Student: The target is a metalloprotease from Caudoviricetes: MPDHLKSKLFDSGMKLYVGKRADETPGWAEHAKATGAKSTDKIADGREIGSLSFYMGSRNEIFISVHHPGGSVNVYVHEMGHAVDYQIIGDGRLVSNDPDWIKLHTDHILNNPLINSYYRGGPSGKNAASGRKELFAEGFAIYNKHGIIGLRGFVGSREVADMMVAVWKRYGVVQ

The starting nanobody, numbered sequentially along its chain, is: QVQLVESGGGLVQPGRSLRLSCAASGYNFDYDPMAWYRQAPGKQRELVASIFLDILTVYADSVKGRFTISRDNGKNTVYLQMNSLKPEDTAVYYCNVGEGRYWGQGTQVTVSS

Tutor: Every structure and binding effect here is a computed prediction rather than a measurement.

Student: The binder's Tyr31, in CDR1, packs against target Tyr55, His82, Asp85, Tyr86, Leu94 and Lys133, hydrogen-bonds to His82 and Asp85, and pairs backbones with Gly57. How does Y31F change affinity?

Tutor: Predicted affinity falls sharply, and no reliable pose emerges. Phenylalanine lacks only the hydroxyl, suggesting that this group helps anchor the loop.

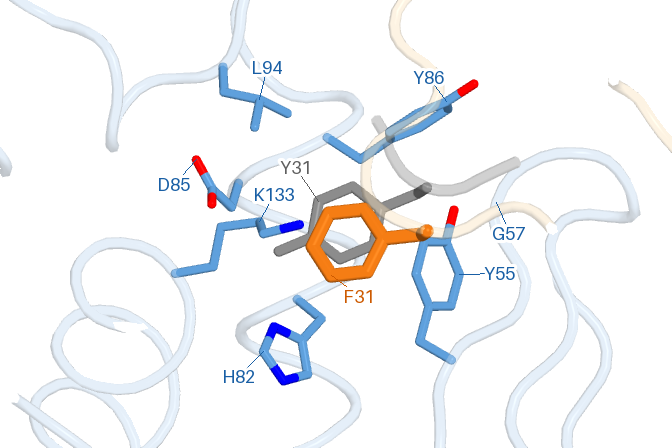
Y31F among target His82, Asp85 and Tyr86, with the old side chain gray, the new orange and the target blue. The close-ups each come from a single predicted structure, whose polar contacts are dashed; some don't hold up in repeat predictions, and the text doesn't count them.

Student: Binder Val58, in CDR2, rests against target Gly36 and Ala37. Does V58N together with Y31F help, hurt or do neither?

Tutor: It hurts predicted binding. The binder shifts, moving Phe31 onto target Phe54 and Pro123 and leaving Asn58 without a lasting contact. Either swap could be responsible.

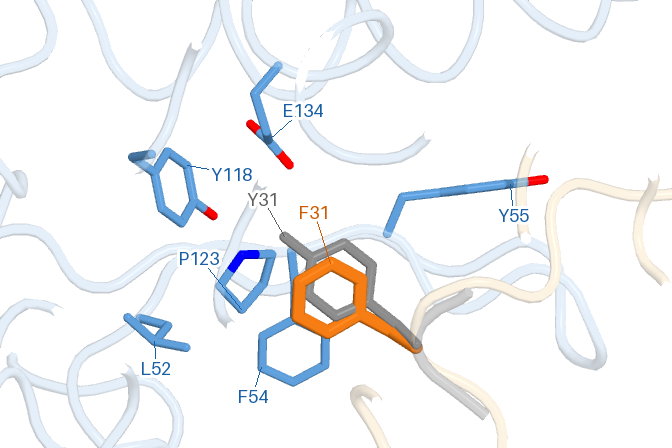
Y31F near target Phe54 and Pro123, with the old binder overlaid on the new pose.

Student: True or false: Y31W, enlarging the ring beside target His82 and Asp85, would outperform the starting design.

Tutor: False, it is predicted to do far worse, with no convincing placement. Tryptophan is probably too bulky, and cannot reproduce the hydroxyl's bonds.

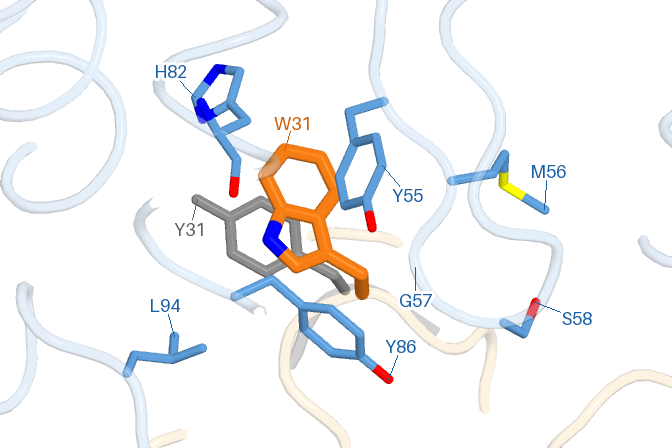
Y31W overlaid on the earlier pose, near target Tyr55, His82 and Tyr86.

Student: Binder Ser50, in CDR2, hydrogen-bonds to the backbone of target Thr35. What happens with S50H plus Y31T?

Tutor: Predicted affinity drops steeply, and the pose is uncertain. Threonine's hydroxyl likely falls short of tyrosine's reach, while histidine may crowd Thr35; their effects cannot be separated.

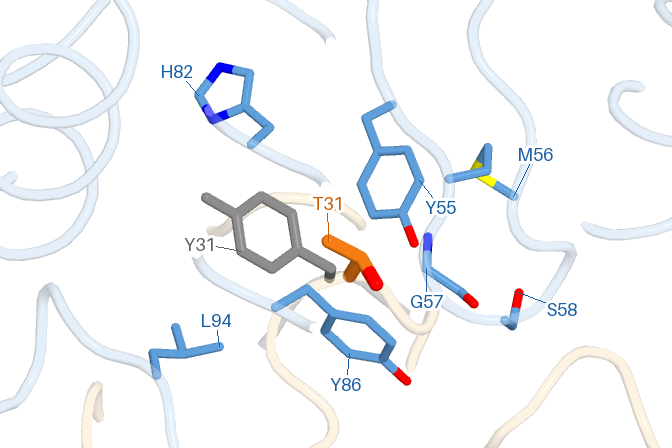
Y31T overlaid on the earlier pose, near target Tyr55, His82 and Tyr86.

Student: Binder Tyr27, in CDR1, hydrogen-bonds to target Tyr86, while Phe52, in CDR2, packs against target His31, Ile49, Phe54 and Met56. How would you rate Y27G with F52L?

Tutor: The pair helps predicted binding and becomes the best design so far. Gly27 has no stable contact, Leu52 meets target Thr35, and the binder's Glu99 gains Thr35 packing and a hydrogen bond to target His31. Smaller residues may let the loops settle better, though neither swap earns the credit alone.

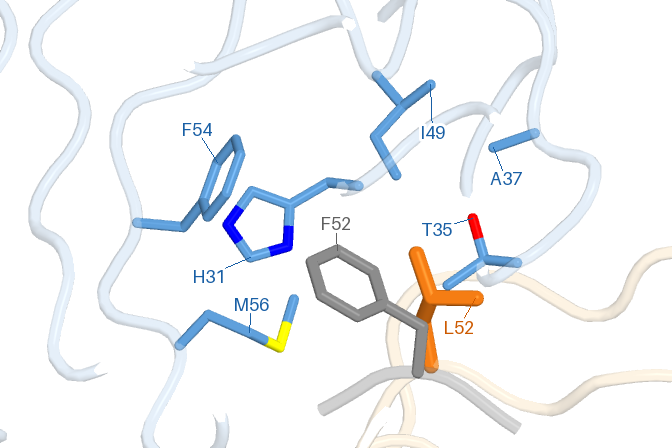
F52L amid target His31, Thr35, Ile49 and Met56.

Student: In this new background, Tyr31 still bonds to target His82 and Asp85. True or false: Y31N would beat the best design so far.

Tutor: False, it is expected to trail badly and finds no dependable pose. Asparagine can hydrogen-bond, but presumably lacks the length and packing surface needed.

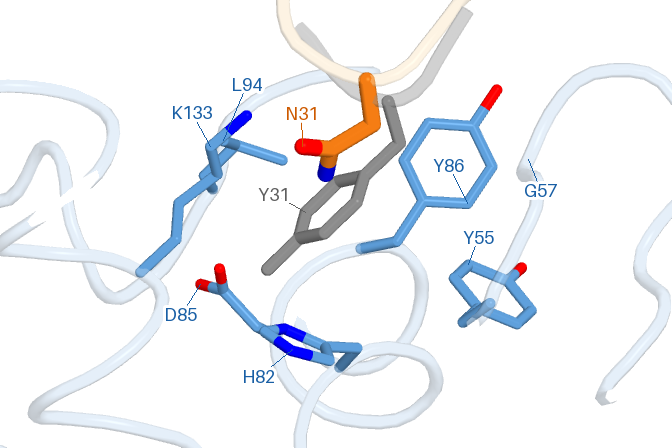
Y31N overlaid on the earlier pose, near target His82, Asp85 and Tyr86.

Student: Binder Asp54, in CDR2, touches target Pro123, Asn127 and Ser130, hydrogen-bonding to the last. What do D54E and Y31F do together?

Tutor: Predicted affinity falls. Glu54 retains only the Ser130 bond, and Phe31 stays seated but loses Asp85 and the bond to His82. Either loss could matter.

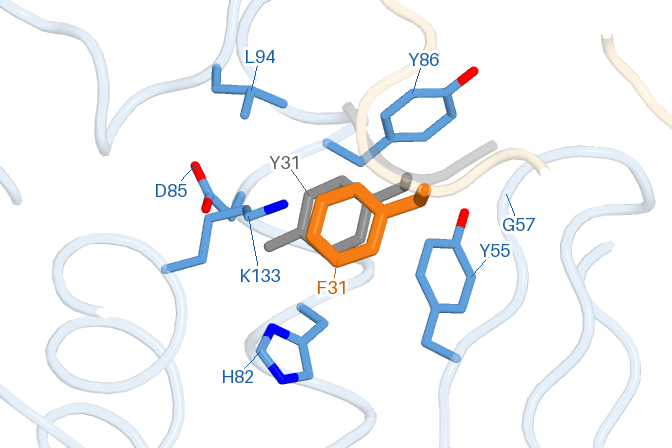
Y31F beside target His82, Asp85 and Tyr86.

Student: Binder Leu52 touches target Thr35, and Val58 touches Gly36 and Ala37. What is the verdict on L52E with V58I?

Tutor: They hurt greatly in the prediction, leaving no trustworthy pose. A charge near target Ile49 and Met56 may be costly, or isoleucine may crowd its spot.

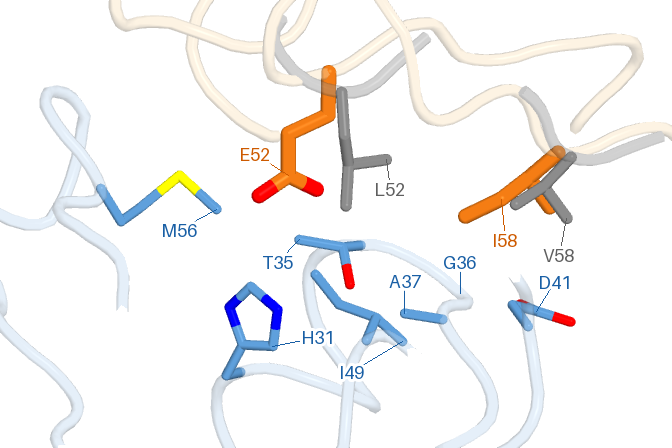
L52E and V58I near target Thr35, Gly36, Ala37 and Ile49.

Student: True or false: Y31R, replacing the tyrosine bonded to target His82 and Asp85, would outperform the best design so far.

Tutor: False, it is predicted to fall far behind, without a credible pose. Arginine could in principle pair with Asp85, but probably fits poorly where the ring packed, near target Lys133's positive charge.

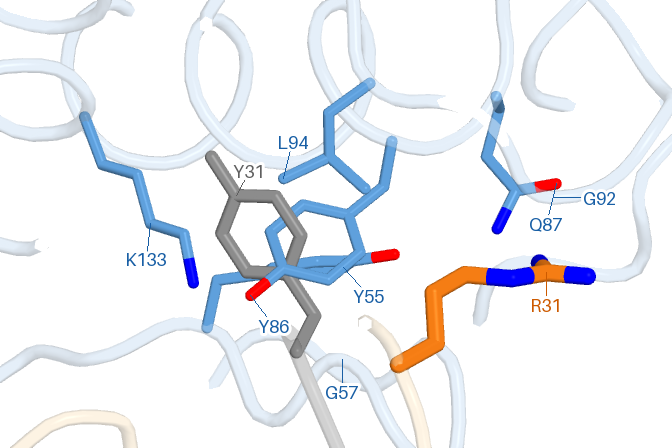
Y31R near target Tyr86, Leu94 and Lys133.

Student: What about Y31F alone in this background, removing the hydroxyl beside target His82 and Asp85?

Tutor: Predicted affinity declines. The ring keeps most of its packing and the backbone still pairs with target Gly57, but the side-chain hydrogen bonds vanish. Binder Asn28 gains a bond to target Gly92's backbone, apparently too little to compensate. This isolates the hydroxyl's value.

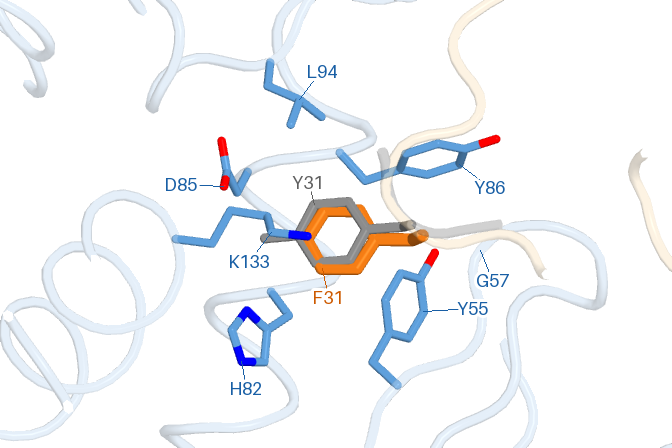
Y31F among target Gly57, His82, Asp85 and Tyr86.

Student: Suppose Y31F comes with L52F, replacing the leucine against target Thr35. Helpful, harmful or neutral?

Tutor: Very harmful, by prediction, with no settled pose. That is worse than Y31F alone, suggesting that leucine suits position 52 better in this background.

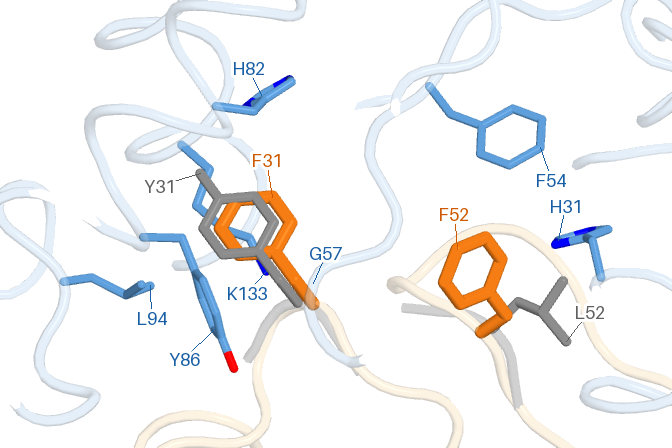
Y31F and L52F near target His31, Phe54, His82 and Tyr86.

Student: True or false: V58N alone, changing the valine against target Gly36 and Ala37, would improve on the best design so far.

Tutor: False, its predicted binding is much weaker. Asn58 keeps Gly36 but loses Ala37. A polar amide likely suits this small nonpolar patch poorly, though so modest a contact change hardly explains the size of the drop.

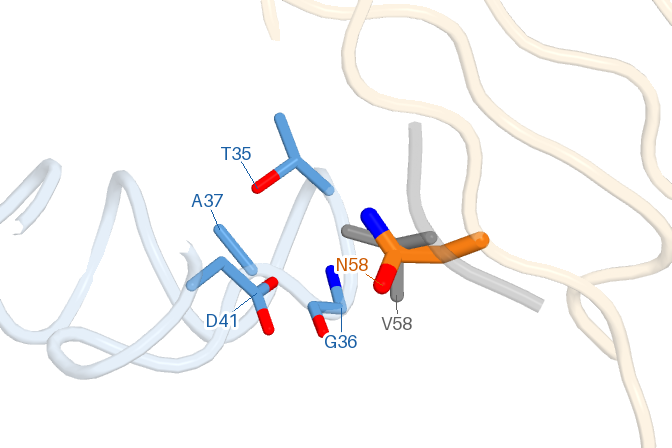
V58N beside target Gly36 and Ala37.

Student: Binder Pro33, in CDR1, lies against target Thr35 and Met56. How does affinity respond to P33K?

Tutor: Predicted affinity plunges, and the binder cannot be placed reliably. Lysine may bring its charge into a snug, largely nonpolar spot with nothing to balance it.

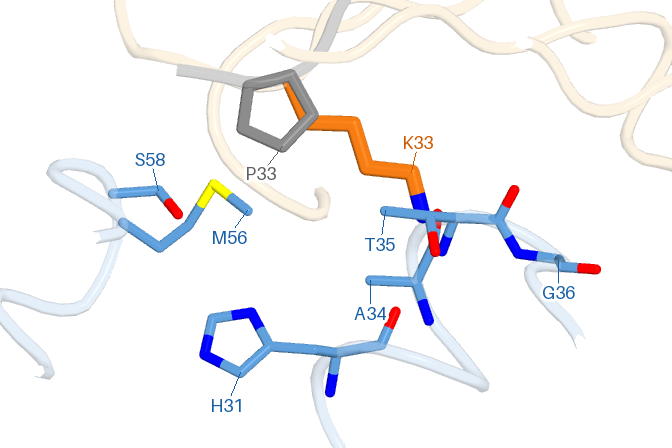
P33K overlaid on the earlier pose, near target Thr35 and Met56.

Student: How does L52Q rate, at the binder position touching target Thr35?

Tutor: About neutral in predicted binding, so leucine stays. Gln52 keeps Thr35 and hydrogen-bonds to target His31, while binder Glu99 loses its Thr35 packing. Gains and losses may cancel, and the site seems to tolerate an uncharged polar group.

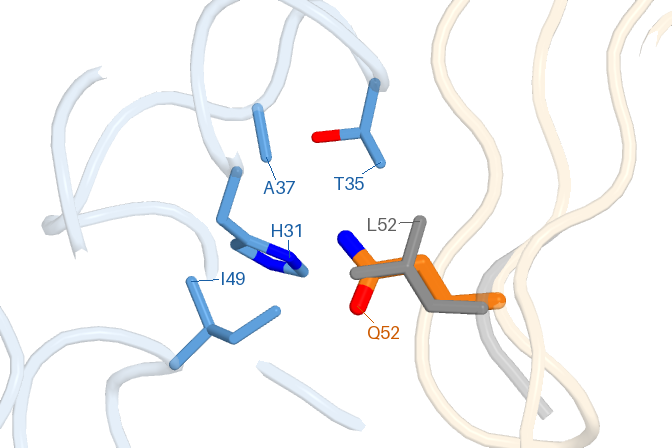
L52Q near target His31 and Thr35.

Student: Binder Ser50 packs and bonds with target Thr35, and Asp54 bonds to target Ser130. True or false: S50P with D54P would surpass the best design so far.

Tutor: False, it is predicted to fare much worse, with no clear pose. Proline's side chain can make neither bond, and either proline could distort CDR2.

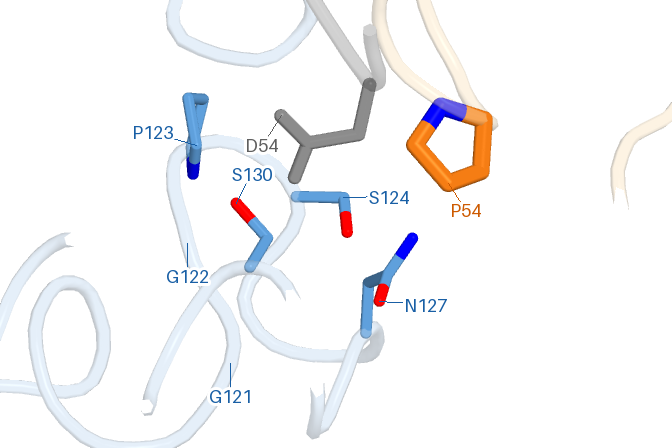
D54P overlaid on the earlier pose, near target Pro123, Asn127 and Ser130.

Student: Binder Asn28, in CDR1, touches target Leu94, and Leu56, in CDR2, touches target Ala37, Asp41 and Ile49. What follows from N28T with L56R?

Tutor: Predicted affinity falls a long way. Thr28 keeps Leu94 and bonds to target Gly92's backbone. Arg56 lies against target Ile43 and Ile49 without forming a salt bridge to Asp41, and binder Leu52 and Val58 lose Thr35 and Ala37 respectively. Arginine may unsettle CDR2, but neither swap is isolated.

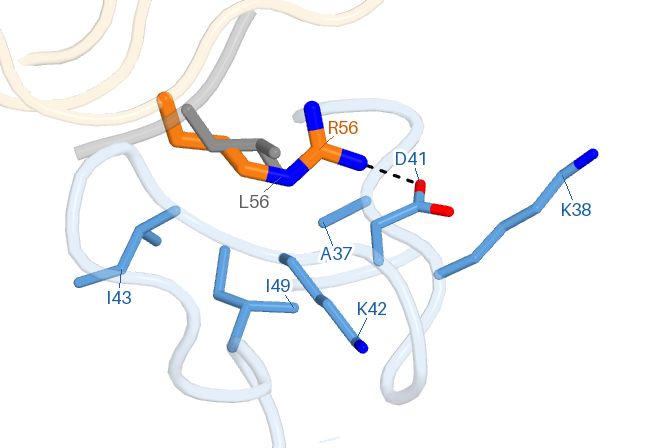
L56R near target Asp41, Ile43 and Ile49.

Student: Does P33L, replacing the proline against target Thr35 and Met56, help or hurt?

Tutor: It helps predicted binding and is carried forward. Leu33 packs against target Ala34 and Thr35. Binder Asn28 gains hydrogen bonds to target Tyr86 and Gly92, and Asp32 to target Ser58, although Glu99 loses Thr35. Leucine may free the loop's backbone while staying nonpolar, unlike lysine.

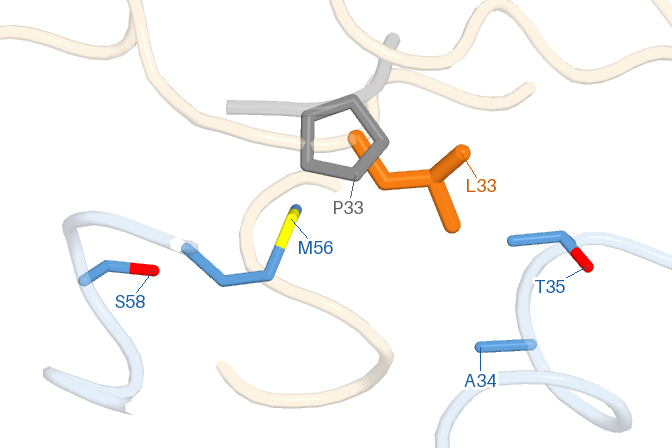
P33L beside target Ala34, Thr35 and Met56.

Student: Binder Leu52 now touches target His31, Thr35, Ile49 and Met56, and Val58 still meets Gly36 and Ala37. True or false: L52F with V58N would outperform the best design so far.

Tutor: False, it is predicted to underperform heavily, with no reliable pose. V58N was already damaging alone, so phenylalanine's share is unclear.

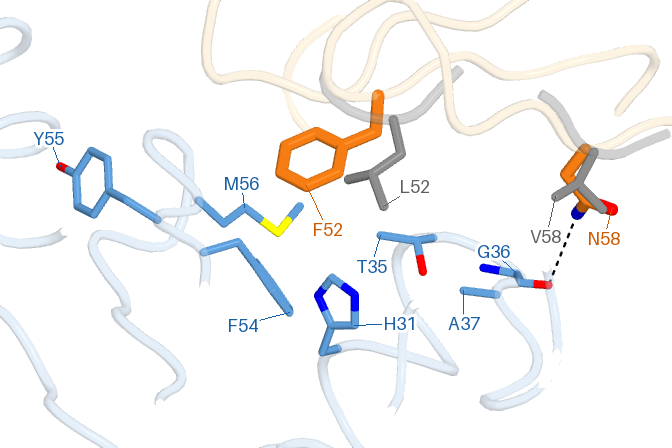
L52F and V58N near target His31, Thr35, Gly36 and Ala37.

Student: Which design comes out best overall?

Tutor: The one carrying Y27G, P33L and F52L. It is predicted to bind far better than the start, with a moderately confident interface: QVQLVESGGGLVQPGRSLRLSCAASGGNFDYDLMAWYRQAPGKQRELVASILLDILTVYADSVKGRFTISRDNGKNTVYLQMNSLKPEDTAVYYCNVGEGRYWGQGTQVTVSS

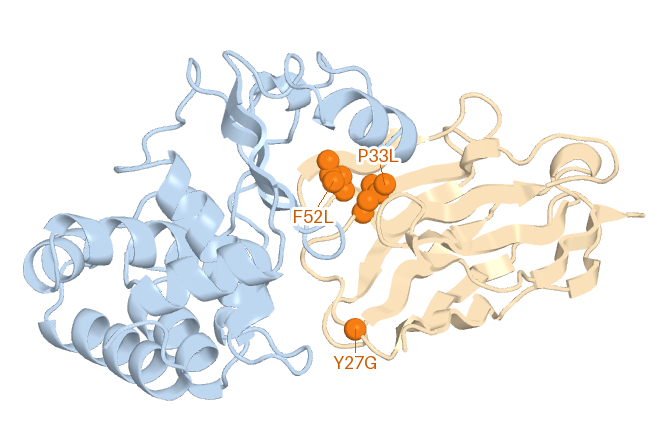
The final complex, with the target pale blue, the binder pale orange and the changed side chains as orange spheres.

Student: What does this target want from a binder?

Tutor: The predictions favor tyrosine at binder position 31 above all, its ring packed among target Tyr55, Tyr86 and Leu94 and its hydroxyl bonded to His82 and Asp85. Along target Ala34 to Ala37, they favor moderately sized nonpolar side chains: leucine at 33, valine at 58 and leucine at 52, where glutamine does about as well.

Polar binder residues support these in the model: Asn28, Asp30, Asp32, Ser50 and Asp54 hydrogen-bond to target Gly92, Asn97, Ser58, Thr35 and Ser130 respectively, and Glu99 forms a salt bridge with target Arg59.

The predictions argue against replacing Tyr31, or placing lysine at 33 or asparagine at 58. Glutamate or phenylalanine at 52, arginine at 56 and prolines at 50 and 54 also look unfavorable, though each comes only in a paired swap.